The target is the flagellar protein FliS from a Gammaproteobacteria bacterium: MNTNVAANAYRSVKRASIAEGSTPHSLISQLYIGAIDSIAVLINADTQNTQLRTHHINKSVAIINELQASLHRPDEDEIAGNLFSLYAYIVDQLQLERKNDNNADLQACLSILNSLQGAWSEITIAESSQ

The starting design is an 85-residue minibinder: NDDMEDLHEEQAEALRAAVIDLLENIIEEIDELLDEYDNDDLEDLRSQAQSILDDVKEGDNKALMEGIKIYVKAANYADDFEAAQ

Predicted structure:
């Protein structure tokens, strides 16, 4: 993978933000909300509704992968590394859910994501005023 | 590249705030259970969560993932305990 992949991903987020009339910060907030909504559907889904469950597992995993991809230098920065590990934990729980493993803890995932989204939304206002 | 550094700092701030929120919420839930019931394990979990919360508030970044781990452990124990009552 060439060294320009991270720079290209950054520029893609920046261009999407301009085209949509939103900030990169608001795009991250939308990812949190999307994952929260999708996992909430999973928690409430009939375990025999395989189509609905598979759809939302795939959707939530894809969203968490995008959140992981937004991290800057997770292999060098302690906080970015912690977030990377936290997102990896959430993906692991979703893969357990895919296997119908009773150890899957989607409620913990939802609580973590709700707290992240809440904290994230409070930061957005301060950045835009700078 | 300032935009990436701003987003990075915001992600870091969000993680810290989220861990504090999770720990404060589980401590409050445990305190409500301890008002009604005796349970040494809940008291031990509360003590661990409070110690980690204090470390996070003092800026100890190594406590962040310990905060997530104790939150998950305490939440699961509290749920199982409450369901058994």

The site is a largely helical surface of FliS. Helix 1 of the binder runs past target Trp120, Ile123, Leu83, Leu116 and Ile112, with hydrogen bonds to Ser70, Asp77 and Ser115. Helix 3 lies against target Ile79, Asn82 and Leu86 and hydrogen-bonds to Asp105 and Ser111. All structures and binding outcomes here are computed, and none has been measured. Each mutant is built on and compared with the reference, the best design up to that point. Mutations always refer to the binder.

The mutant carrying Gln11Ser/Leu15Tyr is predicted to bind far less well than the reference. In helix 1 of the reference, Gln11 hydrogen-bonds to target Ser70 and rests against Trp120, while Leu15 contacts target Leu83. The mutant cannot be placed reliably on the target. Serine may be too short to replace glutamine, or the tyrosine hydroxyl may be hard to bury.

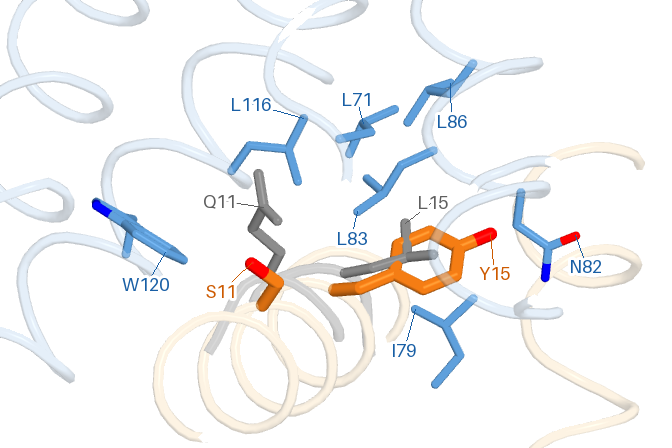
Gln11Ser/Leu15Tyr near target Ser70, Leu83 and Trp120, with old side chains in gray, new ones in orange and target residues in blue. These views use one predicted model apiece and draw its polar contacts as dashes; the text follows the consensus of the predictions, so the two can differ.

Ala14Leu/Leu22Arg gives a large loss of predicted affinity. Binder Ala14 sits against target Ala119 and Trp120, and Leu22, further along helix 1, covers target Ser111, Ile112 and Ser115. No dependable binding mode emerges. Crowding at position 14 and a charge beside target Ile112 are both plausible causes.

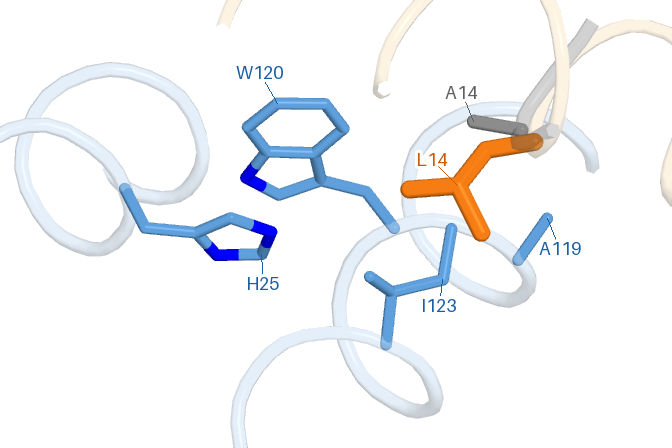
Ala14Leu, laid onto the earlier design's pose, near target Ala119 and Trp120.

Asn1Glu/Leu15Phe/Ala18Leu renders the modelled binding much weaker. Binder Asn1 has no consistent target contact, whereas Leu15 meets target Leu83 and Ala18 lies against Ser115 and Leu116. The mutant's position on the target is uncertain. Enlarging two side chains on one helical face may hold the helix away from the surface.

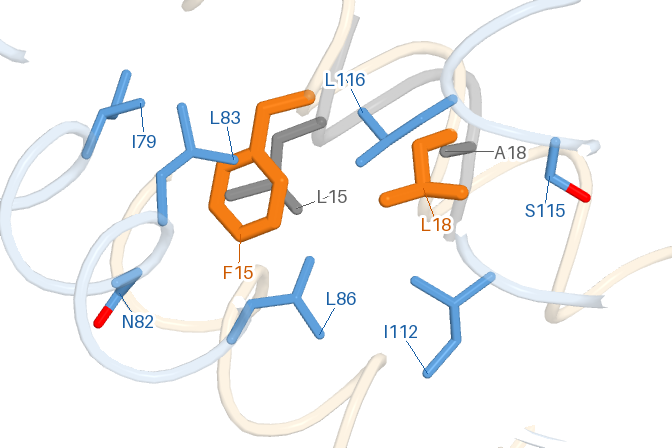
Leu15Phe/Ala18Leu near target Leu83, Ser115 and Leu116.

With Glu13Arg/Leu15Phe in place, the binder is predicted to outperform the reference. Arg13 keeps the contact that glutamate made with target Ile123. Phe15 extends beyond target Leu83 to Asn82 and Leu86, while binder Asp21 loses its packing against target Ser115. The ring's wider coverage is a plausible benefit, although the charge reversal may also contribute. Phe15 is evidently tolerated, which casts suspicion on its partners in the preceding mutant, chiefly Ala18Leu. Both mutations are carried forward.

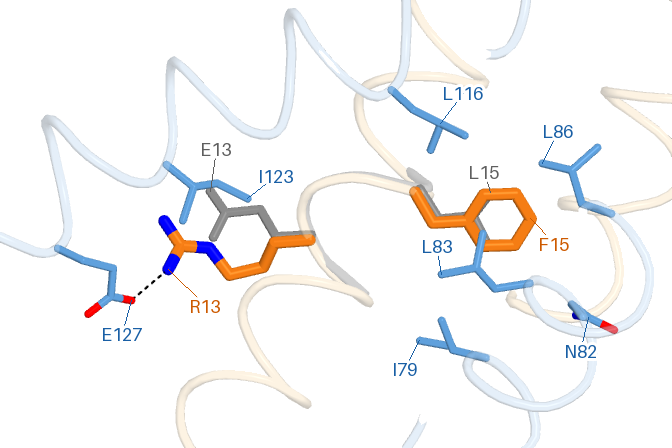
Glu13Arg/Leu15Phe near target Asn82, Leu83, Leu86 and Ile123.

With Leu7Lys, predicted affinity falls sharply. Leu7, at the start of helix 1, lies against target Trp120, but lysine only grazes it, and binder Met4 also loses contact with target His72. This single mutation suggests that the indole needs a nonpolar partner here, which a flexible, charged side chain supplies poorly.

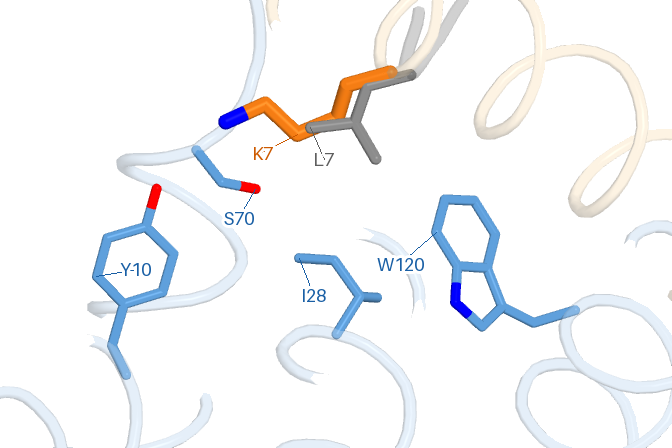
Leu7Lys near target Tyr10, Ile28 and Trp120.

The binder carrying Leu22Phe/Lys62Leu is expected to fall far short of the reference. Leu22 fits against target Ser111, Ile112 and Ser115, while Lys62 in helix 3 only brushes target Glu78. The mutant has no reliable placement. The ring may fit poorly in leucine's space, although removing a positive charge near target Glu78 could also matter.

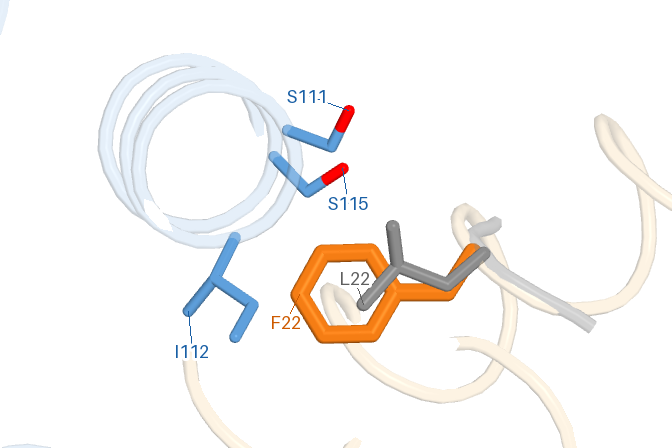
Leu22Phe near target Ser111, Ile112 and Ser115.

Leu7His/His8Val/Ala18Gly produces a large predicted loss of affinity. In the reference, Leu7 contacts target Trp120, His8 touches target His72 and hydrogen-bonds to Asp77, and Ala18 meets target Ser115 and Leu116. The mutant yields no trustworthy complex. Histidine is more polar than leucine, valine has no side-chain hydrogen bonding, and glycine tends to destabilize helices, so any of them could contribute.

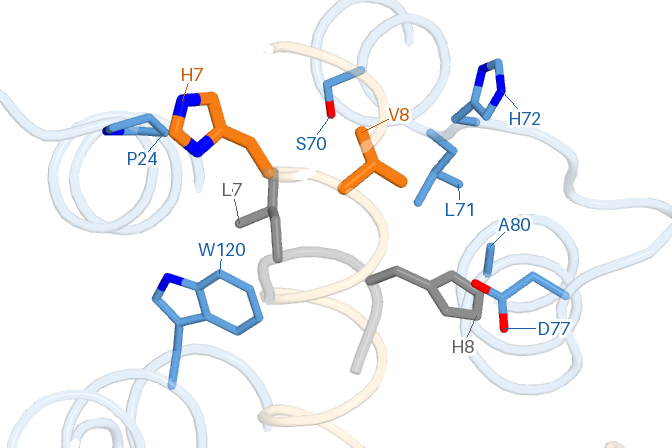
Leu7His/His8Val near target His72, Asp77 and Trp120.

Gln11Arg/Phe15Leu/Asn76Leu makes the modelled association far weaker. The mutations replace the side chain bonded to target Ser70, the ring spanning target Asn82, Leu83 and Leu86, and the helix 3 residue bonded to target Asp105. No bound arrangement is predicted with confidence. Since the starting design docks with Leu15, that reversion alone is unlikely to explain the result.

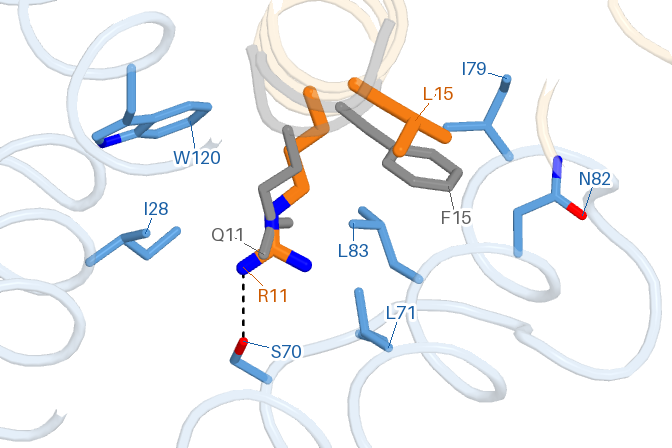
Gln11Arg/Phe15Leu near target Ser70, Leu83 and Trp120.

With Glu10Arg/Arg13Ile/Ala14Ile in place, the binder is predicted to underperform the reference by a wide margin. Arg10 replaces a like-charge approach to target Glu127 with a salt bridge, Ile13 still touches target Ile123, and Ile14 adds target Leu116 and Ile123 to alanine's contacts. However, binder Met4 and His8 lose their contacts with target His72 and Asp77, respectively, and binder Asp6 now lies near target Glu127. The bulk at position 14 may displace the start of helix 1, outweighing the salt bridge.

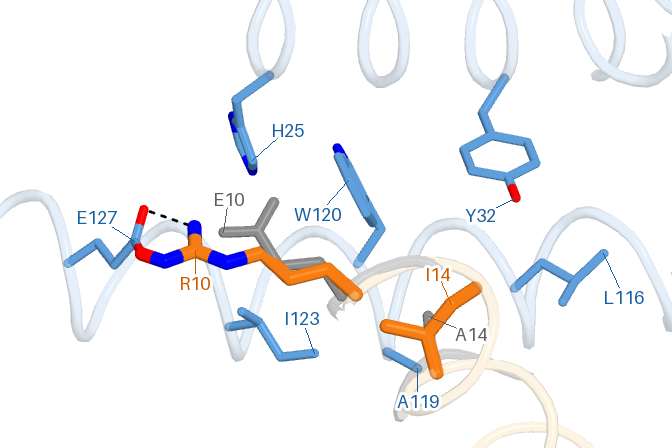
Glu10Arg/Ala14Ile near target Ala119, Trp120, Ile123 and Glu127.

With Met65Tyr/Tyr71Thr, both in helix 3, predicted affinity falls. Tyr65 retains methionine's contacts with target Asn82 and Leu86, reaches Ser85 and Tyr89, and adds a backbone hydrogen bond with Asn82. Binder Lys62 and Leu64 also gain contacts. Thr71, however, loses tyrosine's packing and hydrogen bond with target Ser111, and binder Asp21 loses its bond to target Ser115. The losses at these serines may outweigh the gains.

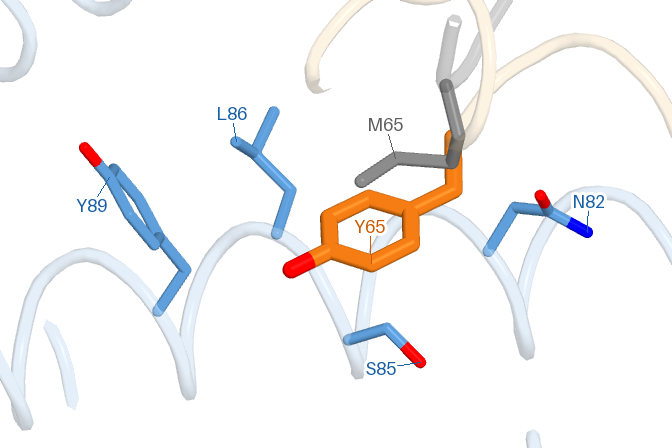
Met65Tyr near target Asn82, Ser85, Leu86 and Tyr89.

The mutant carrying His8Arg/Asp21Leu/Leu22Asn is predicted to bind much more poorly than the reference. His8 and Asp21 hydrogen-bond to target Asp77 and Ser115, respectively, and Leu22 covers target Ile112. The model cannot settle on a placement for the mutant. Although arginine could in principle pair with target Asp77, the other mutations invert the polar and nonpolar pattern facing Ser115 and Ile112, a likely cost.

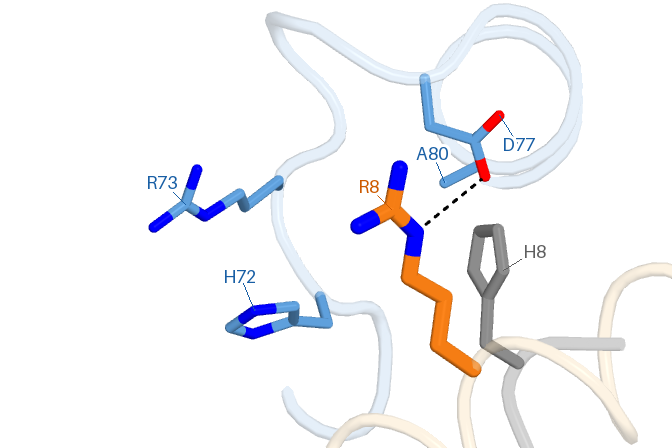
His8Arg near target His72 and Asp77.

His8Pro gives a gain in predicted affinity. Proline keeps the contact with target His72 but gives up histidine's hydrogen bond to Asp77, and binder Met4 shifts from target His72 to Pro24. That bond is therefore dispensable, and the contacts alone do not explain the gain. Proline is often accommodated in the first turn of a helix and may steady the backbone here. The mutation joins the reference.

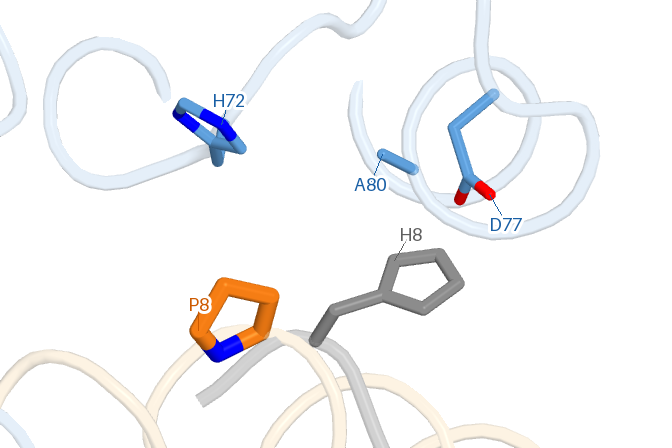
His8Pro near target His72 and Asp77.

Asp3Phe greatly weakens the modelled binding. Asp3, in the binder's N-terminal loop, touches target Pro24, and phenylalanine keeps that contact while adding His25. The contacts do not account for the loss. One possibility is that a loop position suits a polar residue better than a large ring.

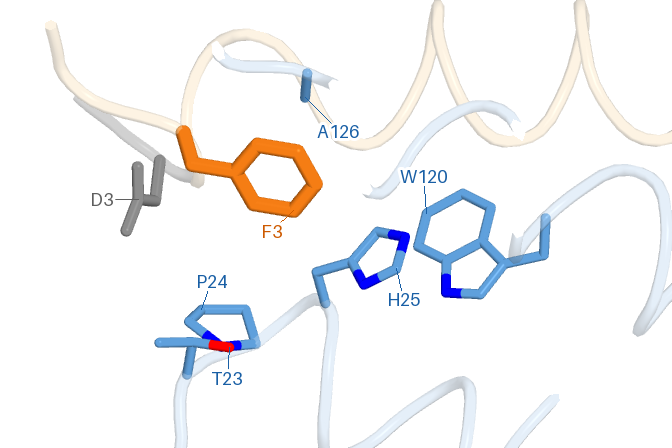
Asp3Phe near target Pro24 and His25.

With Ile68Phe in place, the binder is expected to do far worse than the reference. Ile68 in helix 3 contacts target Leu86, and phenylalanine also reaches Tyr89 and Ile112. Binder Phe15 and Val72 gain contacts with target Ile79 and Tyr89, respectively. However, backbone hydrogen bonds between binder Ala18 and target Ser115 and between binder Asn61 and target Asn82 disappear, as does the Asn61 contact with target Ile79. The ring may act as a wedge that shifts both helices.

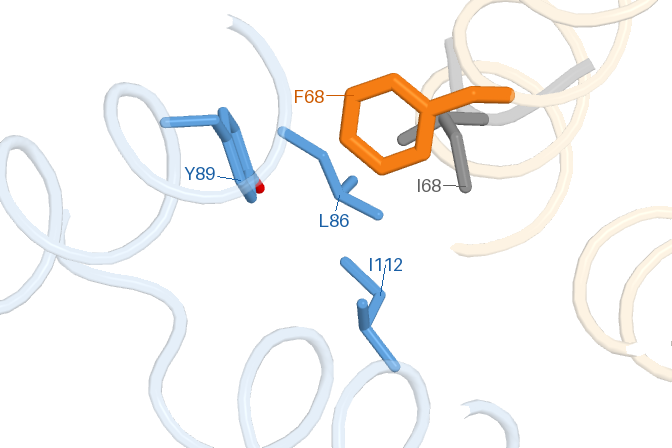
Ile68Phe near target Leu86, Tyr89 and Ile112.

With Glu5Leu/Asp6Ser/Glu10Met, predicted affinity rises. Neither Glu5 nor Asp6 in the binder's N-terminal loop has a consistent target contact, whereas Leu5 forms backbone-to-backbone hydrogen bonds with target Glu127 and Ser129, and Ser6 lightly touches Ser129. Met10 keeps glutamate's contacts with target Trp120 and Ile123, adds His25 and Ser128, and removes the like charge beside Glu127. Binder Met4 loses contact with target Pro24. Shedding negative charge may let the target's C-terminal tail approach, although no single mutation can be credited. All three are retained.

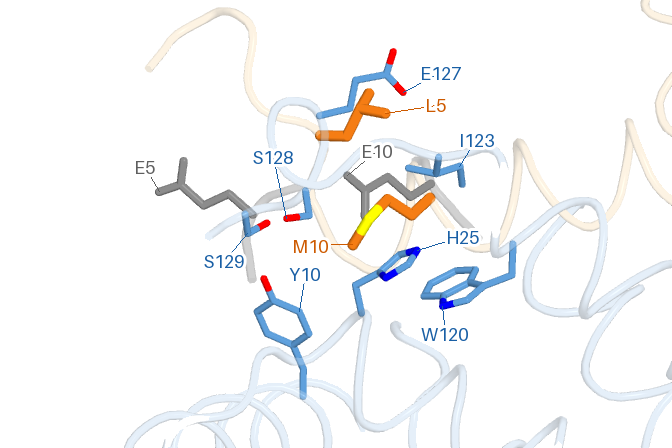
Glu5Leu/Glu10Met near target His25, Trp120, Glu127 and Ser129.

The binder carrying Ala17Val is predicted to roughly match the reference. Ala17 in helix 1 makes only marginal contact with target Ala119, and valine fits more closely against it. The position seems to have spare room but little to gain from filling it, and the reference keeps alanine.

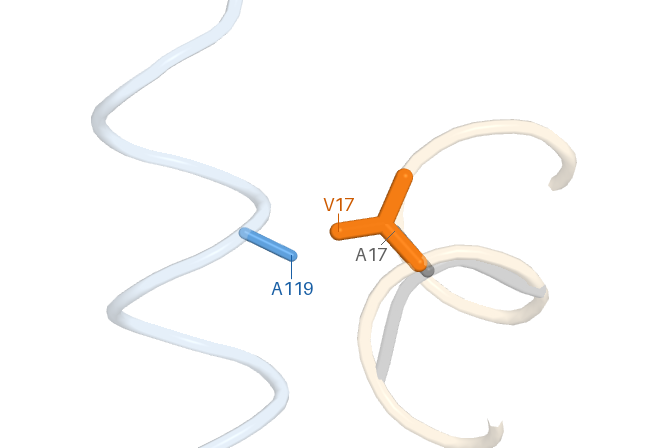
Ala17Val near target Ala119.

Leu22Phe/Leu64Glu results in a large loss of predicted affinity. Phe22 retains target Ile112 and Ser115 but loses Ser111, while Glu64, like leucine, only skims target Ile79 and Asn82. Binder Asp21 gains packing against target Ser115, Tyr71 shifts its packing from target Ser111 to Ala108 and Ile112, and Asn76 loses its hydrogen bond to target Asp105. The ring may push helix 3 aside, consistent with the earlier Phe22 mutant, though the new charge at position 64 could also be responsible.

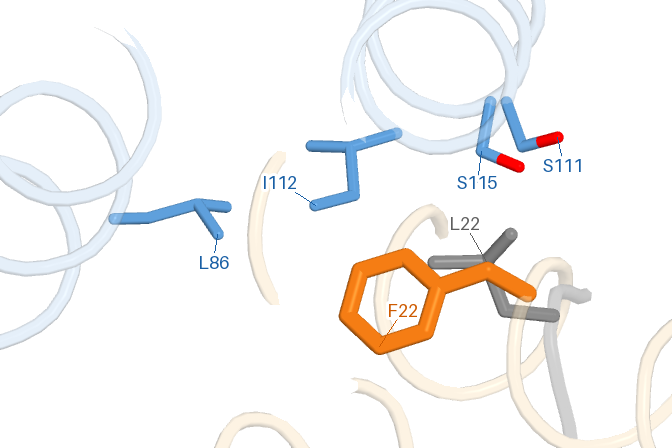
Leu22Phe near target Ser111, Ile112 and Ser115.

The best design overall carries Glu5Leu/Asp6Ser/His8Pro/Glu10Met/Glu13Arg/Leu15Phe and is predicted to bind far better than the starting design, with a confidently modelled interface. Its sequence is: NDDMLSLPEMQARAFRAAVIDLLENIIEEIDELLDEYDNDDLEDLRSQAQSILDDVKEGDNKALMEGIKIYVKAANYADDFEAAQ

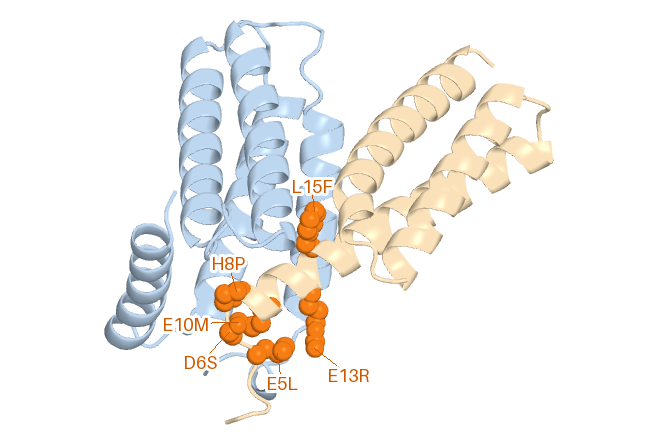
The whole final complex, with the target in pale blue, the binder in pale orange and side chains that differ from the start as orange spheres.

The predictions favor a binder whose helix 1 presents a closely fitted, mostly nonpolar face to FliS. Binder Leu7 and Met10 lie against target Trp120, Phe15 spans target Asn82, Leu83 and Leu86, and Leu22 covers target Ile112. Small residues appear preferable at binder positions 14 and 18, where alanine meets target Ala119 and Leu116, respectively. In helix 3, Met65 and Ile68 supply aliphatic contacts with target Leu86. The favored designs also keep hydrogen bonds from binder Gln11, Asp21, Tyr71 and Asn76 to target Ser70, Ser115, Ser111 and Asp105, respectively. Near the binder's N-terminus, the predictions favor proline at position 8 and fewer acidic residues facing target Glu127.

The clearest features to avoid, each predicted to be costly on its own, are lysine at binder position 7 and phenylalanine at position 3 or 68. Replacing Gln11, Ala14, Ala18 or Leu22 is also disfavored, although that evidence comes only from combined mutations. On this target, added contacts do not reliably improve predicted binding, particularly when they come at the expense of existing hydrogen bonds elsewhere in the interface.